A phenylalanine in a loop, with a glutamate on one side and a histidine on the other, is the feature that stands out at this site. It belongs to a transcriptional regulator of the AsnC family from Rhodobacterales, a family of DNA-binding proteins, and the sequence used may be one domain of it.

Target: MRCVFVNIRCKPGTSYKVAEDIALREFHSELYSTSGPFDLLLKLYISDKDDVGKFINENLLQIPNIERTETTLTFKAF

That residue is F27, between E26 and H28. On one side of it the target offers a helix with E20, D21 and L24. On the other it offers the strand residues Y45 and I46, and then K54, F55 and E58 on a second helix. So the site mixes greasy patches with a strongly acidic edge and a lysine. The binder was an antibody Fv, and its residues are numbered sequentially along each chain.

Starting heavy and light chains: VH: EVQLQQSGAELVRPGALVKLSCKASGFTITDYSMHWVKQRPEQGLEWIGWIYASSGRTIYDPRFRGKASITADTSSNTAYLQLSSLTSEDAAVYYCATLRLSYDNPKSYWGQGTTLTVSA VL: DIQMTQSPSSLFASLGGKVTITCKASQDVYSYLAWFQHKPGKGPRLLIHYAEVLAPGIPSRFSGSGSGRDYSFSISNLEPEDIATYYCLQAVKLRTFGGGTKLEIK

Backbone model:
Amino acid sequence: MRCVFVNIRCKPGTSYKVAEDIALREFHSELYSTSGPFDLLLKLYISDKDDVGKFINENLLQIPNIERTETTLTFKAF
Amino acid sequence: EVQLQQSGAELVRPGALVKLSCKASGFTITDYSMHWVKQRPEQGLEWIGWIYASSGRTIYDPRFRGKASITADTSSNTAYLQLSSLTSEDAAVYYCATLRLSYDNPKSYWGQGTTLTVSA
Amino acid sequence: DIQMTQSPSSLFASLGGKVTITCKASQDVYSYLAWFQHKPGKGPRLLIHYAEVLAPGIPSRFSGSGSGRDYSFSISNLEPEDIATYYCLQAVKLRTFGGGTKLEIK
């Protein structure tokens, strides 16, 4: 299993609605609203056997009001 | 201790409406989604839908739109399933659940089930 | 909608034996797949989540594997308490149960 972080930029005024849409799918480990250039930070786990980009495209980017995402793959937790 | 306590068995007539309840203790329903599941003996488990109690937002399986209505009362920490225009196909056991199937912190709590009988 | 095809629909097995149940999804579910045990009069019990991870308190004789669209669940060293109906559940897009597998032990 690989831990993945996704920064999410939402259409103005929609970030809490997007957060609900993500939370309800319940594939996430953690989800936070954030300051800065993005509105939400998503933590999830994806199997090494699965395509991260395909997962994001098919299951996250299909949620209304997401403008863009930036995905950070992790290698090691300390 | 987490517990989901469902209302008792119901015997109703075709065409009627029924409202089933699911009271949570040991957690606050606004922190979770509350799911409803239908179980007929020969048909297995069918997911009906869920409610996010903090906002009241619901999502349903398309097969249950127009049949099921899920609500929550946060002051009583209770979720509800309303079934309308009852037919024999609605006779089943109905479970409420809080489900979180995340990799690192799974939660699966289920009520005891409520039997619904629809008599002609 | 994601359809889940579970097989077989029923099984007979011997105590101490092993059984395997499969679920095939109509599209990728990315290991967001769980296995439940259901006995009459009780709510379902979570056995496996994330395709292969044992739920807390579940014995290691239960196991899961698979990826993409194809998932397997096995019970080894069968015990009388394992008489139940077993279901897969996909959790990537809404929720969909498989059709179930009724396990009988002779």

Everything below, structures and outcomes alike, was calculated, and none of it was measured. In the starting model, heavy W50, Y52 and R57 covered target L24, with R57 also in a salt bridge to D21. Heavy S33 and H35 and light R95 all held E26. Heavy Y103 and D104 and light Y50 lay against Y45. Light Y32 sat on F27 and F55, light Y30 sat on D50, K54 and F55, and light D28 paired with K54. Each mutant below was built on the best design so far, which I'll call the template.

The first mutant was heavy L99Y, in CDR-H3. It was predicted to be harmless, no better and no worse, so the template stayed as it was. Leucine had only grazed target E26, and so did tyrosine. With so little contact on either side of the swap, there was probably not much to win or lose.

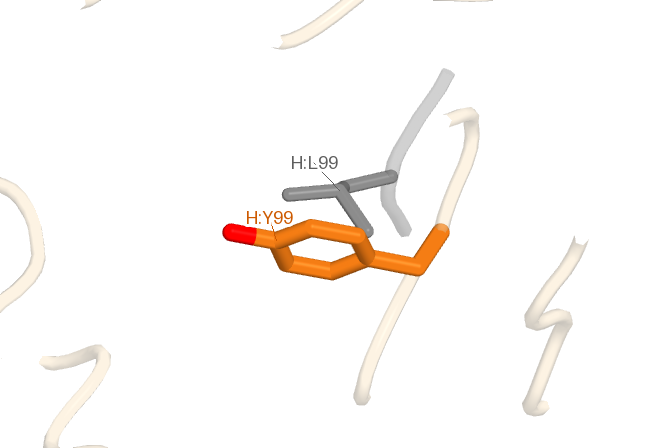
Heavy L99Y, old side chain in gray and new one in orange, with no target residue close enough to be drawn. Each close-up shows one of several predicted models, with close polar atoms joined by dashes; the description keeps to bonds found in a majority of the models.

Next came heavy S33D + light Y50Q, and affinity was expected to stay about level. The template was kept. Heavy S33 had hydrogen-bonded to target E26, whereas D33 put a second negative charge beside it. Light Q50 kept its contact with M1 but lost Y45 and the hydrogen bonds to the backbone of Y45 and I46. Heavy I59 picked up contact with L24, which may have offset part of that, though the contacts alone don't explain so even a result.

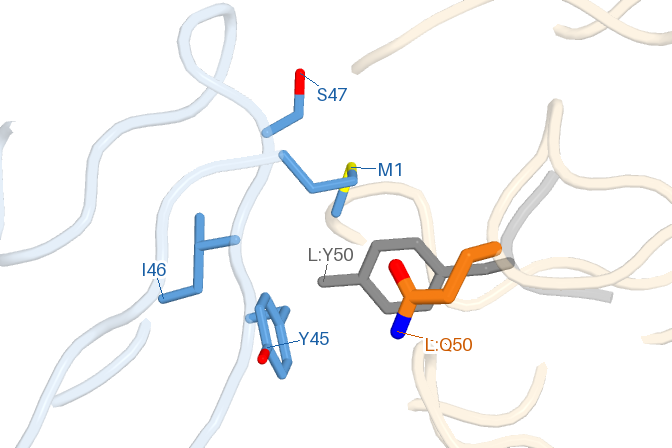
Light Y50Q beside target residues M1, Y45, I46 and S47.

Heavy S102T + light S31T was also predicted to be harmless, and the template did not change. Both mutations add one methyl group. Heavy T102 still only brushed the target, now near E26 and H28 instead of H28 and S29. Light T31 settled against M1 and S47, where serine had been loosely placed near S47 and D50. The extra contact was probably too small to matter.

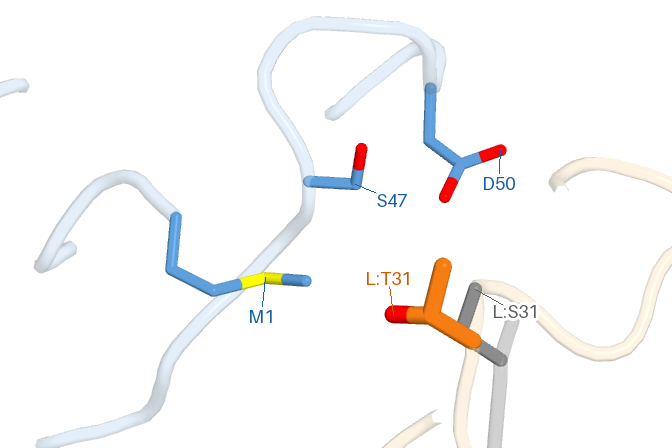
Light S31T with target residues M1, S47 and D50.

Heavy Y52K, in CDR-H2, was tested alone, and the modelled interaction got neither stronger nor weaker. The template carried on unchanged. The tyrosine had lain against target E20 and L24; the lysine gave that up for a salt bridge with E26. Heavy I59 also reached L24, while heavy R57 ended up near K17, a charge like its own. A positive side chain suits this acidic edge, which may be why losing the ring cost nothing overall.

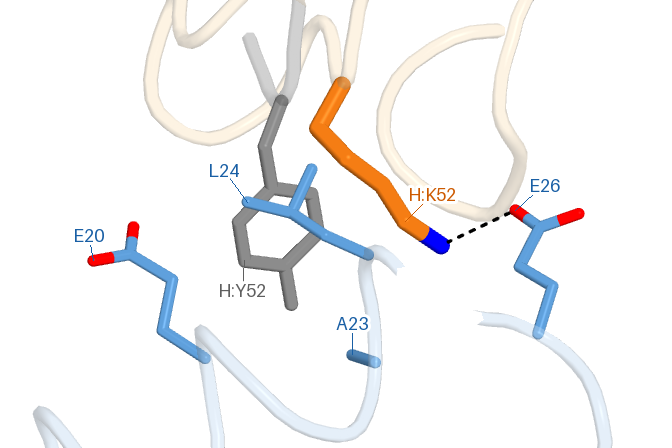
Heavy Y52K near target residues E20, A23, L24 and E26.

The mutant heavy D104M + light R95H was predicted to be harmful, and it was dropped. Heavy D104 had hydrogen-bonded to target S29 and touched Y45; methionine kept Y45 but, having no charge or polar group to offer, lost S29. Light R95 had a salt bridge with E26, and histidine held nothing steadily. Two polar links went at once, so the blame can't be divided from this mutant alone.

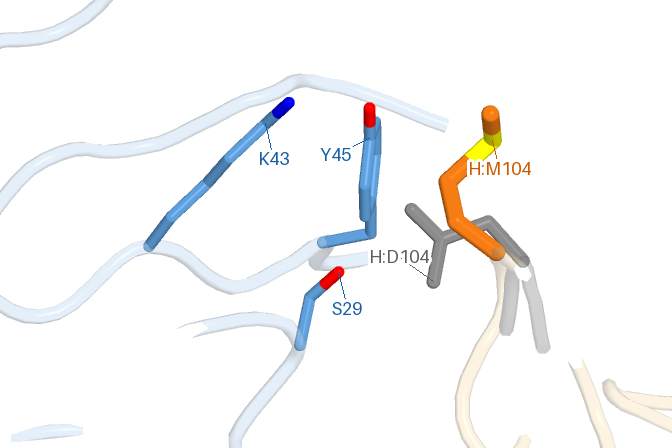
Heavy D104M with target residues S29, K43 and Y45.

Heavy S33G + heavy Y52K was expected to leave affinity about where it was, so the template stood. G33 still hydrogen-bonded to target E26, now through its own backbone. This time K52 made no salt bridge and lay along A23 and L24 instead, with heavy I59 again reaching L24. Lysine was therefore tolerated here even without its ionic partner, perhaps because its long carbon chain can cover the greasy patch.

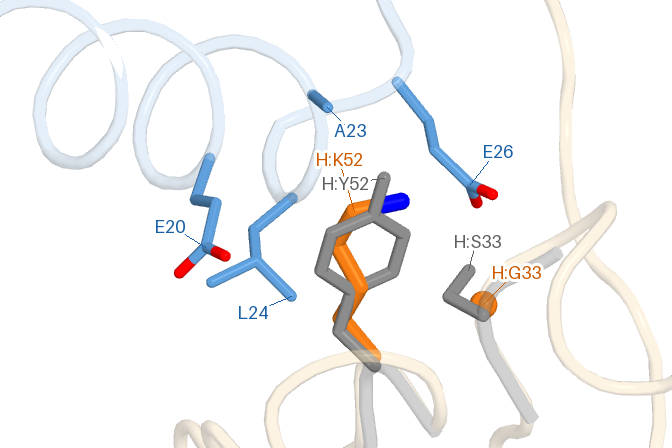
Heavy S33G and heavy Y52K near target residues E20, A23, L24 and E26.

Heavy R57F + light Y32E was predicted to be very harmful, a large drop, and the template was retained. Heavy F57 still covered target L24 but lost the salt bridge with D21. Light E32 kept some contact with F27, yet lost F55 and the hydrogen bonds to the backbone of F27 and Y45. A charged carboxylate is a poor match for two phenylalanines, which may account for part of the fall; the pair doesn't show how much.

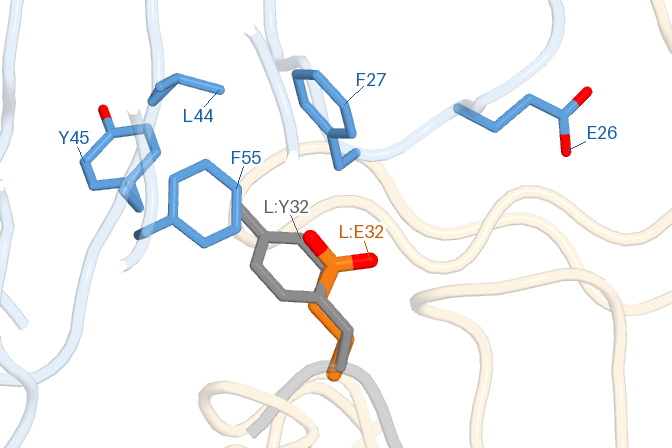
Light Y32E with target residues E26, F27, L44, Y45 and F55.

With light Y30P + light Y32W, both in CDR-L1, the modelled interaction got weaker, and the mutant was not carried forward. P30 held target D50 and F55 but lost K54 and the hydrogen bond to E58. W32 stayed on F27 and F55 without the backbone hydrogen bonds. Heavy Y52 gained contact with A23, evidently not enough to compensate. Proline's smaller, non-aromatic surface may have hurt, but the two mutations can't be separated.

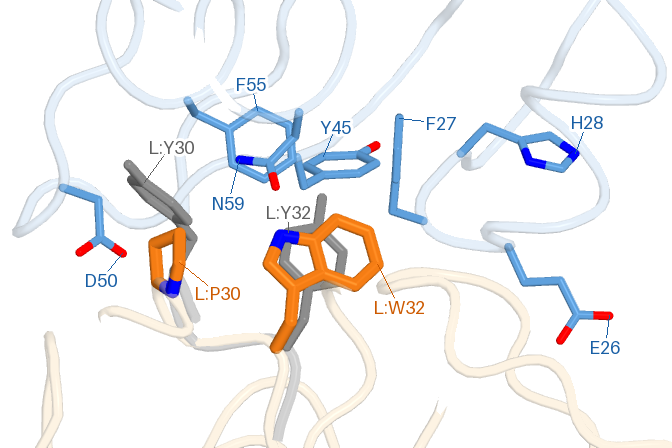
Light Y30P and light Y32W near target residues E26, F27, H28, Y45, D50, F55 and N59.

Light Y30F + light E52D was predicted to be helpful, and it became the new template. F30 kept target D50, K54 and F55 and gave up only the hydrogen bond to E58. D52 had no lasting contact, where E52 had just grazed M1. On the heavy chain, W50 reached R25, Y52 reached A23 and I59 reached L24, while light Y50 drifted off Y45. A ring without a hydroxyl may suit this greasy spot better, though E52D came along with it and could share the credit.

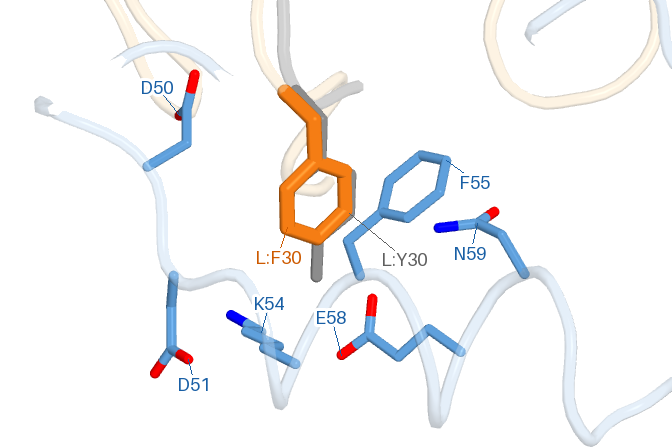
Light Y30F with target residues D50, D51, K54, F55, E58 and N59.

On that template, heavy Y52W + light F30L was expected to reduce affinity by a wide margin, and the template was kept. Heavy W52 covered the same target residues as the tyrosine, A23 and L24. Light L30 held D50 and F55 but lost K54. Light Y50 gained I46 and S47, and light D28 gained contact with K54. The loss of an aromatic ring next to a lysine is a plausible contributor, but the contact changes look too small for so large a drop.

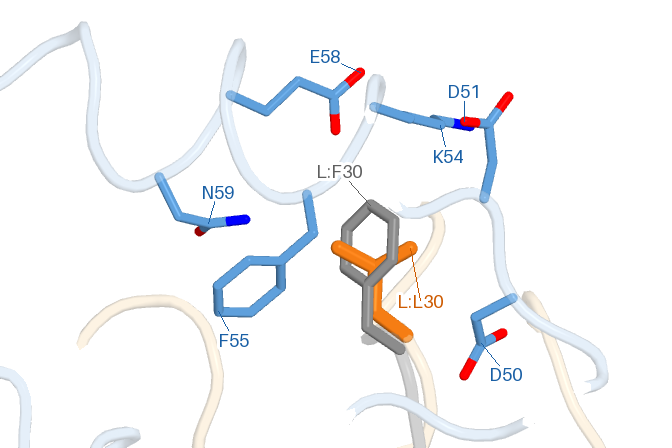
Light F30L with target residues D50, D51, K54, F55, E58 and N59.

Heavy D104N, tested alone, was predicted to be harmful, so the template held. Asparagine kept the hydrogen bond to target S29 but lost Y45, and heavy Y52 came away from A23. The swap also removed a negative charge near E30, which might have been expected to help. Since methionine had kept Y45 and lost S29, this position may need both contacts at once.

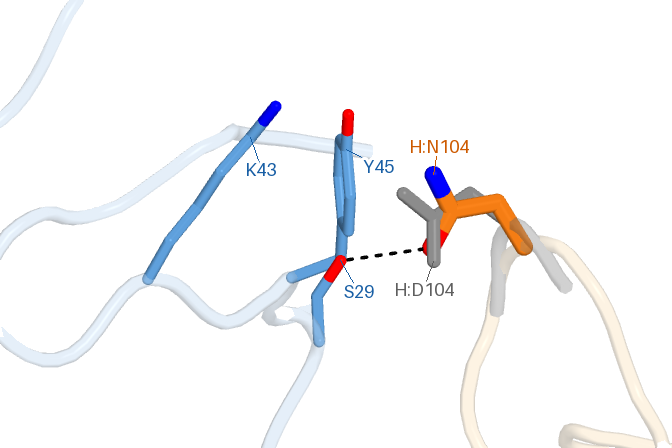
Heavy D104N with target residues S29, K43 and Y45.

Heavy Y52F + light S31R made the modelled interaction weaker, and the template was unchanged. Heavy F52 moved off target A23 and L24 and onto E20. Light S31 had hydrogen-bonded to D50, and R31 merely skimmed S47 and D50. Heavy R57 lost L24 and light Y50 lost its bond to the backbone of Y45, although light R95 gained contact with E26. A bare ring against a glutamate is a weak trade for leucine, which may be part of the story.

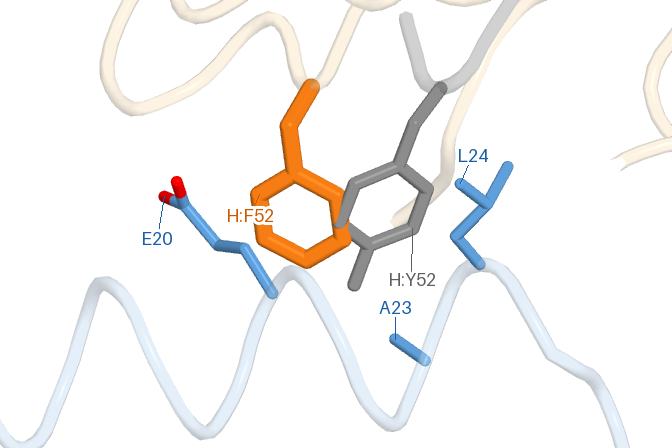
Heavy Y52F near target residues E20, A23 and L24.

Light F30Y + light L94G was expected to reduce affinity, and neither mutation was kept. Y30 regained the hydrogen bond to target E58 but lost K54, and heavy W50 let go of R25. Position 94 had no lasting contact before or after. The result agrees with phenylalanine being the better fit at light 30, but glycine can loosen a loop, so L94G may have contributed.

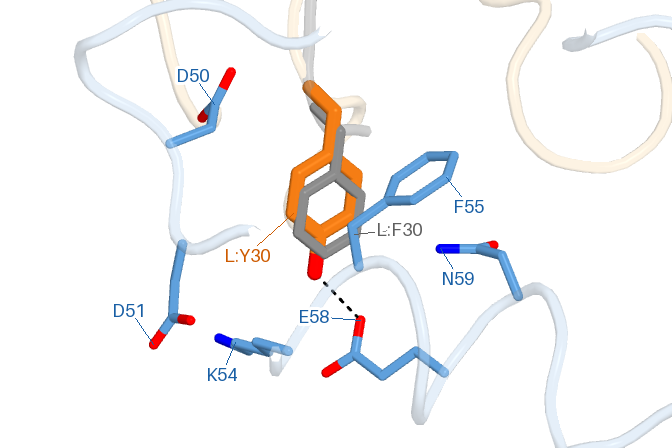
Light F30Y with target residues D50, D51, K54, F55, E58 and N59.

Heavy S55N + light Y32F was predicted to be harmless, and the template stayed put. Heavy N55 lost the hydrogen bond to target E20. Light F32 lost those to the backbone of F27 and Y45 but stayed on F27 and F55. Heavy W50 came off L24 and R25, while light Y50 returned to Y45. The ring at light 32 probably matters more than its hydroxyl.

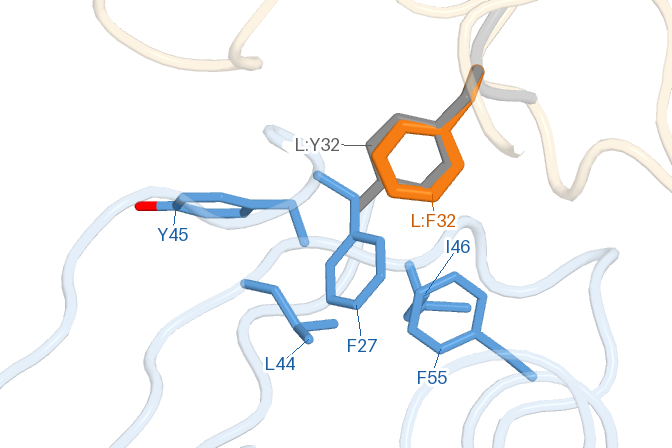
Light Y32F with target residues F27, L44, Y45, I46 and F55.

Heavy Y52I + heavy R57N was predicted to be harmful, so the template was not replaced. I52 touched the same target residues as tyrosine, A23 and L24. N57 swapped salt bridges to E20 and D21 for a single hydrogen bond to E20, and lost L24. Light G66 added a backbone hydrogen bond to K49. Losing a positive charge facing two acids is the likelier cause, though the pair doesn't prove it.

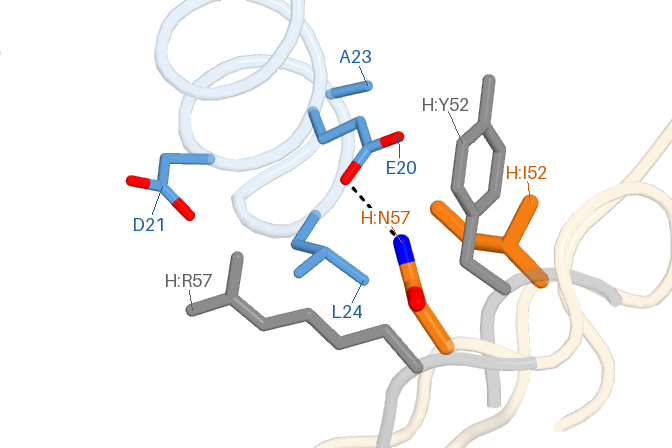
Heavy Y52I and heavy R57N with target residues E20, D21, A23 and L24.

Heavy S33L + heavy S102G was expected to enhance affinity, and it became the template. L33 lay against target L24 and E26 and hydrogen-bonded to E26 through its backbone. G102 had no lasting contact, where serine had only skimmed H28. Heavy W50, Y52 and I59 each lost a contact, with R25, A23 and L24 respectively. Greasy leucine meeting L24 is a reasonable explanation, but S102G was never tested separately.

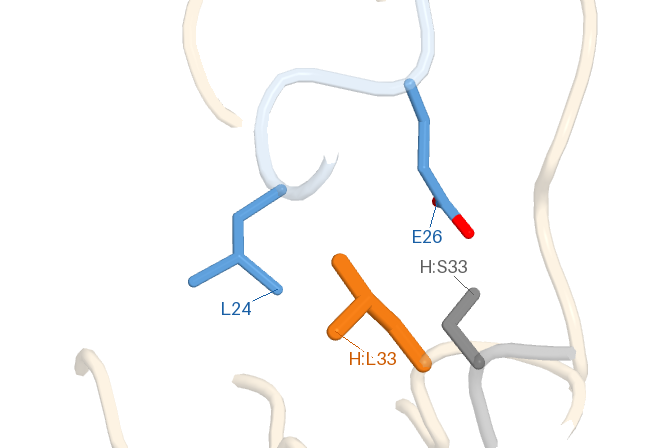
Heavy S33L with target residues L24 and E26.

Light R95Y, in CDR-L3, was tested alone and predicted to be helpful, so it too was carried forward. The arginine's salt bridge with target E26 disappeared, and Y95 only grazed that residue. Heavy L33 lost its backbone hydrogen bond to E26, while light V92 gained one to R25 through its backbone. That new bond may help, but the contacts don't really explain why giving up a salt bridge paid off.

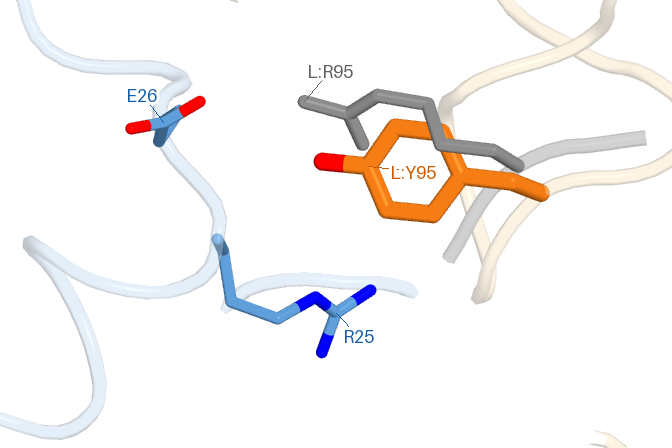
Light R95Y with target residues R25 and E26.

That last template was the best design overall, predicted to be far better than the start. It carried heavy S33L and S102G with light Y30F, E52D and R95Y.

Final heavy and light chains: VH: EVQLQQSGAELVRPGALVKLSCKASGFTITDYLMHWVKQRPEQGLEWIGWIYASSGRTIYDPRFRGKASITADTSSNTAYLQLSSLTSEDAAVYYCATLRLGYDNPKSYWGQGTTLTVSA VL: DIQMTQSPSSLFASLGGKVTITCKASQDVFSYLAWFQHKPGKGPRLLIHYADVLAPGIPSRFSGSGSGRDYSFSISNLEPEDIATYYCLQAVKLYTFGGGTKLEIK

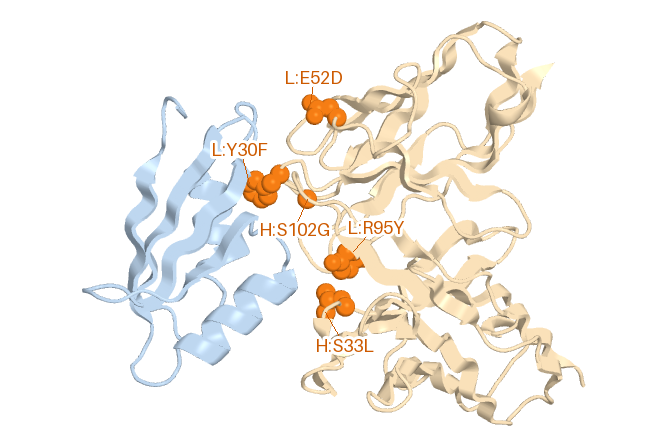
The whole final complex, target in pale blue and binder in pale orange, with the side chains that differ from the start as orange spheres.

So what does this target want? Around F27 and F55, the predictions favor aromatic rings from the light chain. Phenylalanine did best at light 30, while tyrosine, leucine and proline all did worse there, each alongside another mutation. At light 32, tyrosine or phenylalanine served; glutamate and tryptophan appeared only in losing pairs, and the acid looks the riskier of the two.

Over L24, the predictions favor a greasy side chain at heavy 33, with leucine ahead of serine. Glycine and aspartate were merely tolerated, in pairs. Heavy 52 accepted tyrosine or lysine, while phenylalanine, tryptophan and isoleucine sat only in losing pairs. For the acidic edge at E20 and D21, keep arginine at heavy 57, since both mutants lacking it lost ground, again in pairs.

Heavy 104 should stay aspartate, touching both S29 and Y45; asparagine alone was enough to weaken the prediction. At light 95, tyrosine beat arginine in a clean test, so a salt bridge to E26 is not worth protecting at any price. Light D28 against K54 and heavy Y103 against M1 and Y45 were never varied, so their worth is only inferred from the model. Above all, avoid trading a ring for an acid near F27, or stripping the positive charge that faces E20 and D21.